User: The target is an HPP family protein from Alcanivoracaceae.

Target sequence: MKRIPAISALMTPFPWHLEASGTVAQARTLMMRQGIHHLPVTDSEHQVIGLVTLAALPDTPDALVDWVETVPCVDAHMRADQVLEMMAESHQSVVVIVHHDRLAGIFTWTDVCERFADHLREPFLPPDGDDAA

Starting antibody Fv, numbered sequentially along each chain: VH: EVQLQESGPSLVKPSQTLSLTCSVTGDSITDGFWSWIRKFPGNKLEYMGYIAGDRGAEYHPSLKSRISITRDTSKNQYYLQLNSVTTEDTATYYCASLLDFVWGAGTTVTVSS VL: DIVLTQSPATLSVTPGDSVSLSCRASQSVGRDIHWYQQKSHESPRLLIKYASTLQSGIPSRFSGSGSGTDFTLSINSVETEDFGMYFCQQMQGQQLTFGGGTKLEIK

Predicted structure:
Amino acid sequence: MKRIPAISALMTPFPWHLEASGTVAQARTLMMRQGIHHLPVTDSEHQVIGLVTLAALPDTPDALVDWVETVPCVDAHMRADQVLEMMAESHQSVVVIVHHDRLAGIFTWTDVCERFADHLREPFLPPDGDDAA
Amino acid sequence: EVQLQESGPSLVKPSQTLSLTCSVTGDSITDGFWSWIRKFPGNKLEYMGYIAGDRGAEYHPSLKSRISITRDTSKNQYYLQLNSVTTEDTATYYCASLLDFVWGAGTTVTVSS
Amino acid sequence: DIVLTQSPATLSVTPGDSVSLSCRASQSVGRDIHWYQQKSHESPRLLIKYASTLQSGIPSRFSGSGSGTDFTLSINSVETEDFGMYFCQQMQGQQLTFGGGTKLEIK
Repeated sequence: MKRIPAISALMTPFPWHLEASGTVAQARTLMMRQGIHHLPVTDSEHQVIGLVTLAALPDTPDALVDWVETVPCVDAHMRADQVLEMMAESHQSVVVIVHHDRLAGIFTWTDVCERFADHLREPFLPPDGDDAA
Repeated sequence: EVQLQESGPSLVKPSQTLSLTCSVTGDSITDGFWSWIRKFPGNKLEYMGYIAGDRGAEYHPSLKSRISITRDTSKNQYYLQLNSVTTEDTATYYCASLLDFVWGAGTTVTVSS
Repeated sequence: DIVLTQSPATLSVTPGDSVSLSCRASQSVGRDIHWYQQKSHESPRLLIKYASTLQSGIPSRFSGSGSGTDFTLSINSVETEDFGMYFCQQMQGQQLTFGGGTKLEIK
């Protein structure tokens, strides 16, 4: 019987993040340079306080904390199927993953699409898969 | 509580593959991030890579062409393979859970003919 | 990619001196800096996590400060057991790097 992995097997680990004391300009610069759309925000204890989304951040001198939105957080041990069900039922396109209450990862609708595309490719491997050397 | 222990050969010849095992007790390797780190003579530390989940291995770019990190969840072990070693790969190798800040005791590997 | 630069490379002091060790990141890492001590023939020992949080069991003479790119490990009144190597470390953006280390040695 196939084992269902924990969300830690599918997530993007150790994501870029900023502390709440940062600025919108810093967040925008980081996200644009790294090509990411979602940025976890942490407090001075490295606990996740929320998320910012690049599309929602104007070019402004404002403090980052004023733009932070709440985000669902799940433990890295949570089964991936349960996380997918929660995202679908609650219409969440992003979840932040924690390990021992510290930021561990991020999992987005893009990750779902990439993982599912990878899954679909597995049945279509060439016959006799590996080349003999 | 979480404990990591490296095992493998202490001497490897140049051009061979270095293979090490990390045995984990006190937690399941299906969760968290399980890494390999080495310390060279001269006390320089180098992160080599990690594994998370079944297929989530990431490697330091300088090693990507010759490193592999894999796992066996039924044994609660993860592994390092480093191909085509040279004397410059002589180091103390550590396995570690960096999210938990727990390190193994380390194993010294000498690459020499 | 993120480079951590530690200075000085070697710091020679007398027990009882107070010292500061520097770690500078090539770009902002927020507070994602951790400090380790490593003595000869031992595994690295976590001292400070997330720039300033003292790890349980570590003497209060150790402290950390900084955010962004500039970080400091301070030792108030160095004791003989404090001599050894000190490393800073970060992990962000799937990049895990260590500084080159500072050797704290007896003068």

Expert: All structures and binding effects here are inferred by computation, not measured.

User: Does the first round, VH D100→Q with VL Q92→T and VL Q94→I, reduce affinity for the target?

Expert: No, predicted affinity seems steady. VH Q100 loses the hydrogen bond to target H99. VL T92 still rests against target W16 and H17 but no longer bonds to the H17 backbone, and VL I94 gives up the bonds to target P13 and F14. New hydrogen bonds from VL R31 to target S44 and VL T53 to target R102 may compensate. The starting design stays.

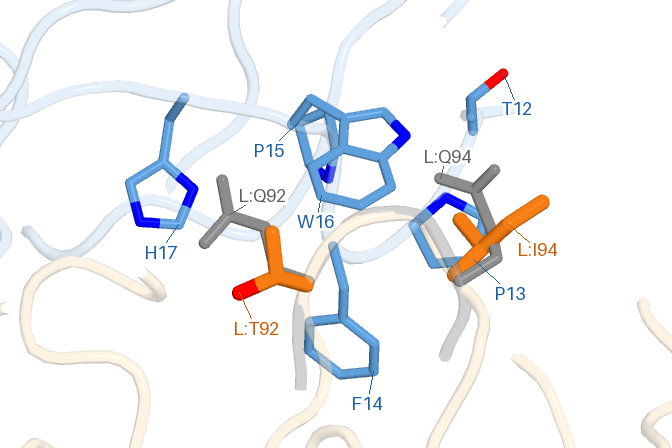
VL Q92→T and VL Q94→I beside target T12 through H17, with old side chains gray, new ones orange and target residues blue. These views use one predicted model apiece and draw its polar contacts as dashes; the text goes by what most predictions agree on, which may be fewer bonds.

User: What consequence does VL G93→S have for binding?

Expert: Predicted binding becomes weaker, so glycine stays. Serine touches target W16, but the backbone hydrogen bond to target F14 disappears, along with bonds from neighboring VL Q94 to the target backbone. Glycine may let this loop sit in a way that a side chain disturbs.

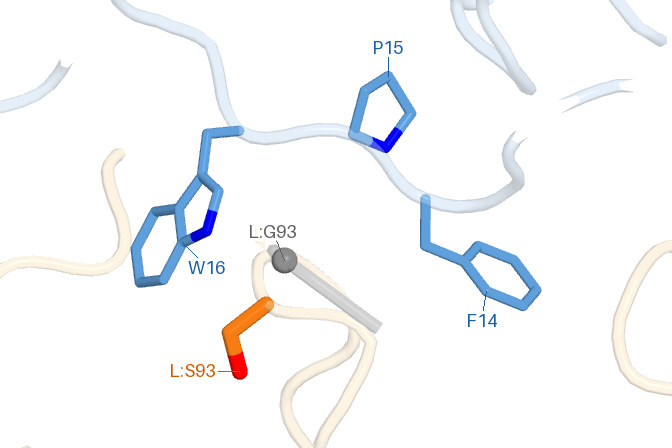
VL G93→S beside target F14, P15 and W16.

User: I'm tempted to drop VL G30→V from the panel. Would that mean missing a better binder?

Expert: Yes, keep it; it is predicted to bind better. Glycine has no lasting contact here, whereas valine lies against target H17, L18 and E19. A small hydrophobic branch probably fills unused space beside CDR-L1. Hydrogen bonds also appear elsewhere, to target T12, H46 and R102. This becomes the best design so far.

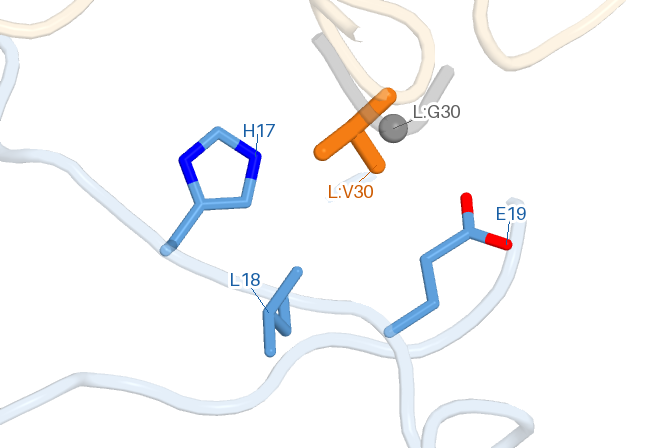
VL G30→V beside target H17, L18 and E19.

User: Does adding VH F33→V and VL Q92→Y reduce affinity?

Expert: No, modelled affinity seems to increase, and both carry forward. VH V33 meets target P13 and F14, where phenylalanine meets M11 and P13. VL Y92 keeps glutamine's packing against target W16 and H17 and its bond to the H17 backbone. Both may fit this ring-rich stretch better, but their contributions cannot be separated.

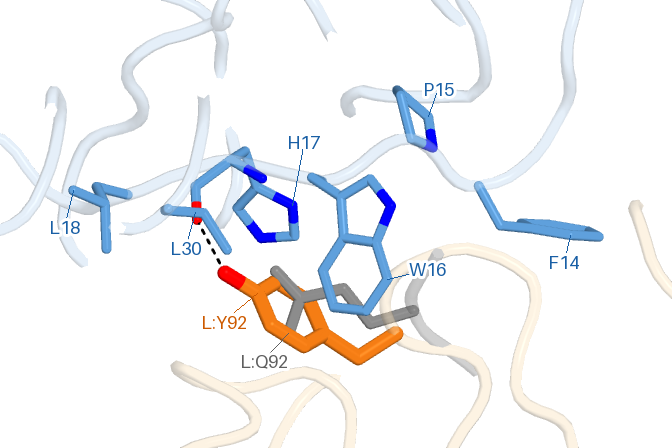
VL Q92→Y beside target F14 through L18.

User: What do VH T30→I and VL Q95→R do to binding?

Expert: Predicted binding is essentially unchanged, so neither is kept. VH I30 adds target R3 to threonine's contact with target P5, while VL R95 loses glutamine's contact with target W16. The gain and loss may cancel, or both may be minor.

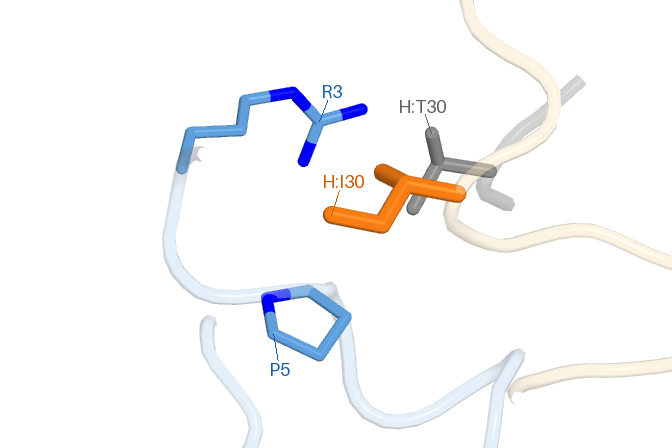
VH T30→I beside target R3 and P5.

User: Would I miss a better binder by skipping VH E58→R?

Expert: No, it is expected to bind about the same. Neither side chain engages the target steadily, which probably explains why reversing the charge matters so little. Glutamate stays.

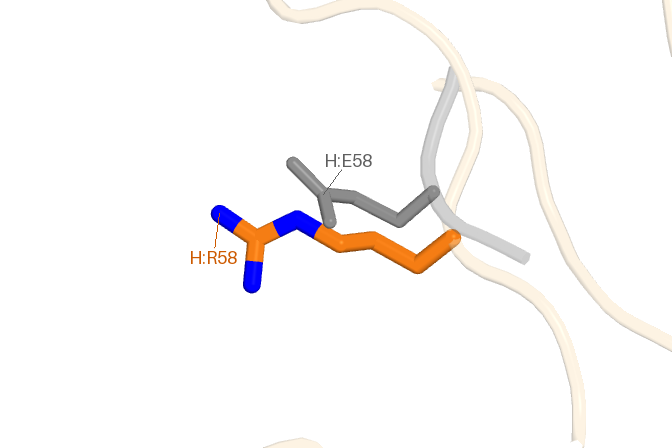
VH E58→R, with no target residue near enough to draw.

User: Do VH Y50→M, VH L99→I and VL Y92→A reduce affinity?

Expert: Yes, predicted affinity falls sharply, and all are set aside. VH M50 only grazes target P13, against which the tyrosine packs. VL A92 still touches target W16 but loses both packing and a hydrogen bond at H17. VH I99 keeps target M11 and F14 and adds H99. Removing both aromatic rings plausibly leaves this target loop poorly covered, though no single change can be blamed.

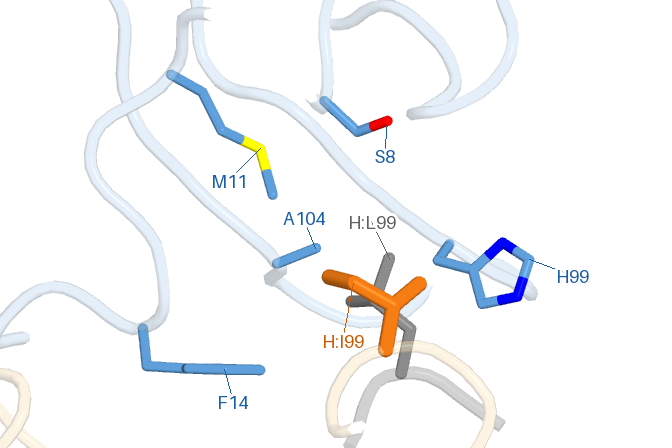
VH L99→I beside target M11, F14 and H99.

User: What consequence does a round of VH A52→R, VH D54→L and VL Y92→L have?

Expert: Computed binding becomes stronger, making this the best design so far. Where alanine hardly reaches target A9, VH R52 lies against it and hydrogen-bonds to the target M11 backbone. VH L54 keeps a backbone bond to target R115, adds one to A9, and nestles against P5, A9 and L10, a nonpolar patch that should suit leucine better than aspartate. VH R55 gains a salt bridge to target E114. VL L92 keeps target W16 but loses H17, as alanine does, so that loss alone seems unlikely to explain the previous round.

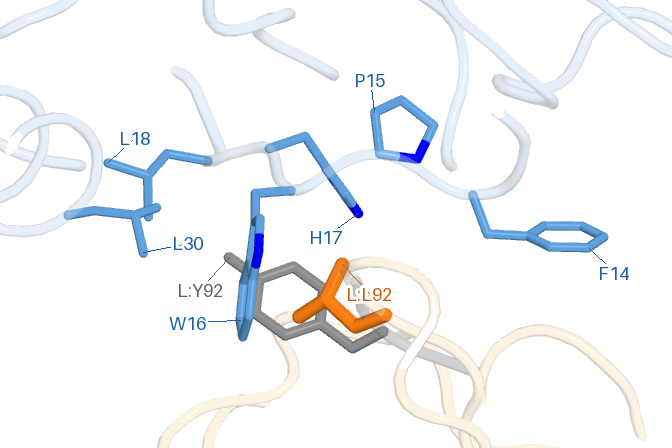
VL Y92→L beside target F14 through L18.

User: I'm inclined to leave out VH G53→Q, VH R55→T and VL V30→A. Would I be passing up a better binder?

Expert: No, drop them; predicted binding declines. VH T55 still touches target L10 and R115 but lacks arginine's salt bridges to D111 and E114 and its bond to the L10 backbone. VL A30 keeps target E19 but loses H17, and VH Q53, like glycine, only skims the surface. Lost charge pairing and thinner packing could both contribute.

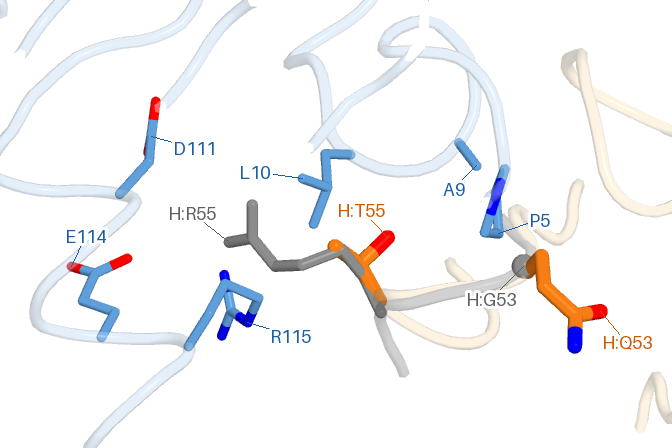
VH R55→T and VH G53→Q beside target P5, A9, L10, D111, E114 and R115.

User: Does VL Q95→I reduce affinity?

Expert: No, computed affinity seems steady. Isoleucine loses glutamine's contact with target W16, as arginine does here, suggesting that this contact is dispensable. The change is not kept.

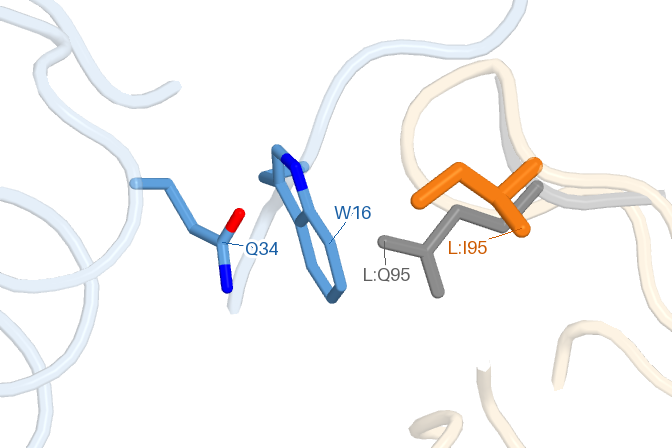
VL Q95→I beside target W16 and Q34.

User: How do VH D31→Q, VL R31→L and VL M91→V affect binding?

Expert: Binding is predicted to weaken, so none carries forward. VH Q31 trades the salt bridge to target R3 for more packing and hydrogen bonding nearby. VL L31 loses the salt bridge to target E19 and the bond to the S44 backbone, touching target E45 and H46 instead. VL V91 keeps target F14. Leucine seems a poor match for its acidic surroundings, but this round does not isolate it.

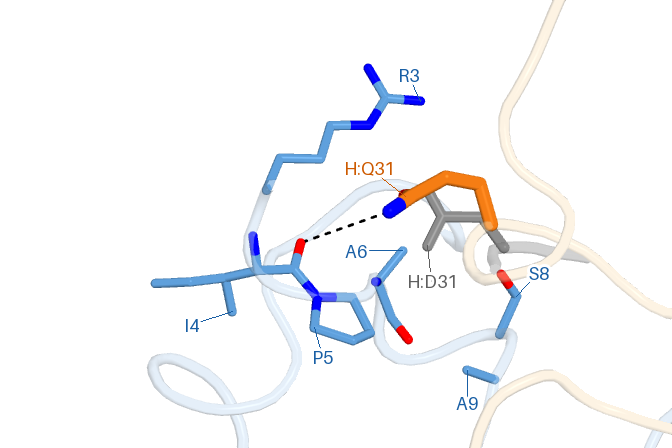
VH D31→Q beside target R3, I4, P5, A6 and S8.

User: If I drop the combination of VH R52→A, VH L54→D and VL V30→S, do I miss a better binder?

Expert: No, drop it; modelled binding declines. VH A52 loses the bond to target M11 and scarcely reaches A9. VH D54 keeps target L10 and the backbone bond to A9 but no longer packs against P5 or A9. VL S30 loses target H17. This fits a benefit from the arginine and leucine pair, although the VL change may share responsibility.

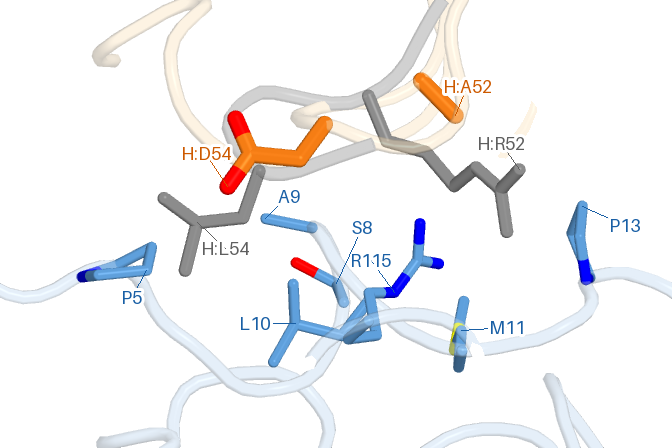
VH L54→D and VH R52→A beside target P5, A9, L10, M11 and R115.

User: Do VH R52→Y, VH L54→V and VL G93→M lower affinity?

Expert: Yes, predicted affinity seems to decrease, and the best design so far stands. VH Y52 touches target P13 in place of A9 and M11. The shorter VH V54 retains only the backbone bond to target A9, suggesting that reach matters as well as hydrophobicity. VL M93 keeps the backbone bond to target F14 and adds contacts with T12, P15 and W16, so its own effect is unclear.

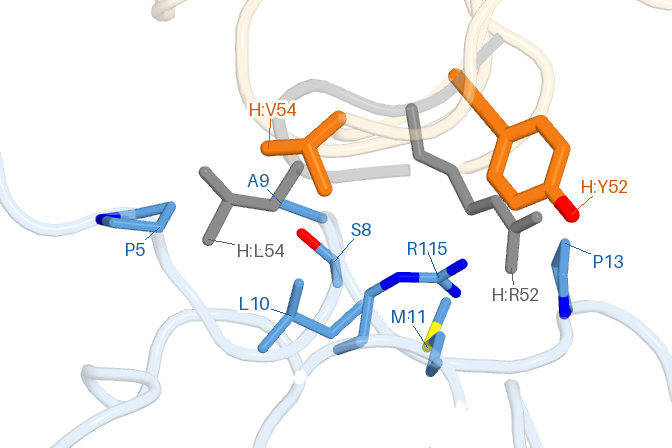
VH L54→V and VH R52→Y beside target P5, A9, L10, M11 and P13.

User: What consequence does VH G53→V have?

Expert: Essentially none; predicted binding is unchanged. Glycine just brushes target A9, and valine only brushes target P5 and A9, so the added bulk apparently finds little to hold. Glycine stays.

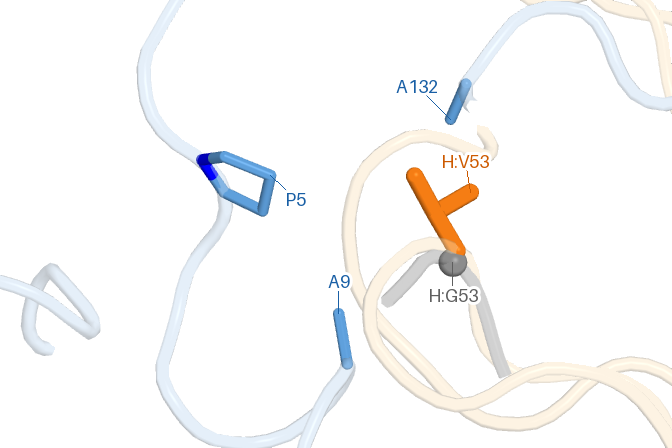
VH G53→V beside target P5, A9 and A132.

User: I'm tempted to omit VH D31→K with VH R55→H. Would that cost me a better binder?

Expert: No, the pair is predicted to bind about the same and is not kept. VH K31 loses the salt bridge to target R3 and touches target A6 and H77. VH H55 leaves target L10, D111, E114 and R115 for E122. New hydrogen bonds from VH T30 and VH R52 may compensate, but the contacts do not fully explain why these losses are tolerated.

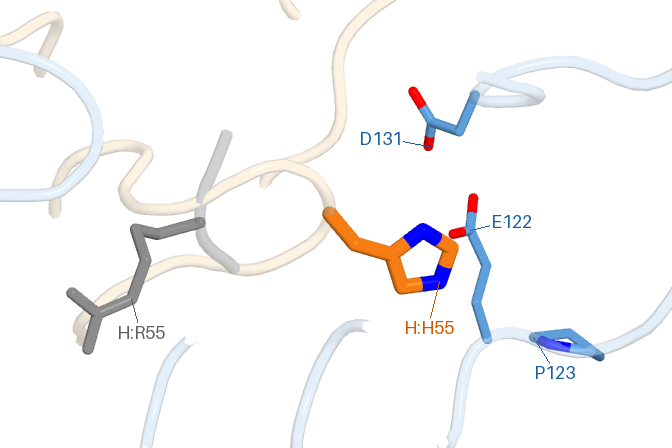
VH R55→H beside target E122, P123 and D131, with the old binder laid onto the new pose.

User: Which design is best overall?

Expert: The design from round eight, which is predicted to bind far better than the start and has a confidently modelled interface. It carries VH F33→V, VH A52→R, VH D54→L, VL G30→V and VL Q92→L.

Final design: VH: EVQLQESGPSLVKPSQTLSLTCSVTGDSITDGVWSWIRKFPGNKLEYMGYIRGLRGAEYHPSLKSRISITRDTSKNQYYLQLNSVTTEDTATYYCASLLDFVWGAGTTVTVSS VL: DIVLTQSPATLSVTPGDSVSLSCRASQSVVRDIHWYQQKSHESPRLLIKYASTLQSGIPSRFSGSGSGTDFTLSINSVETEDFGMYFCQQMLGQQLTFGGGTKLEIK

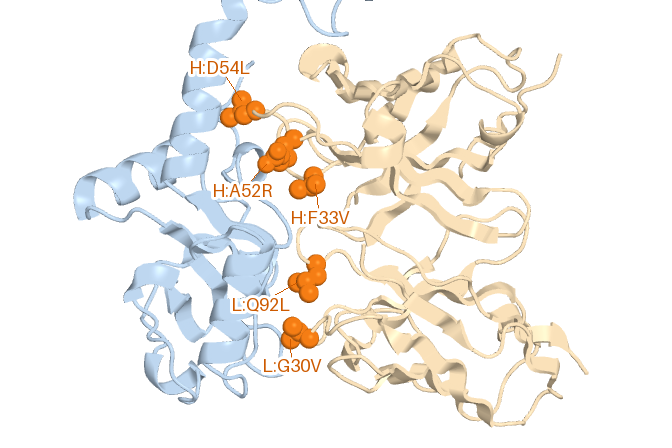
The final complex, with the target pale blue, the binder pale orange and side chains that differ from the start as orange spheres.

User: What does this target want from a binder?

Expert: The predictions favor close coverage of the target loop from M11 to E19. VH V33 and the aromatic VH Y50 cover target P13, hydrophobic VH L99 and VL M91 meet target F14, and a sizable leucine or tyrosine at VL 92 meets target W16. The clearest single-change evidence supports valine at VL 30, against target H17 and E19, and glycine at VL 93, paired with the target F14 backbone.

They also favor a CDR-H2 that reaches target P5 and A9 through M11, with a long hydrogen-bonding arginine at VH 52 and leucine at VH 54, though that evidence comes from combined changes. Arginines at VH 55 and VL 31 suit the acidic target residues nearby, but their salt bridges are sometimes lost without a predicted penalty. The substitutions tried at VH 30, VH 53, VH 58 and VL 95 show no gain.

The predictions argue against serine at VL 93 and, less directly, against shrinking VL V30 or VH L54 or making VL R31 hydrophobic. The combination most worth avoiding is VH M50, VH I99 and VL A92, which takes aromatic bulk away from target P13 and W16 at once.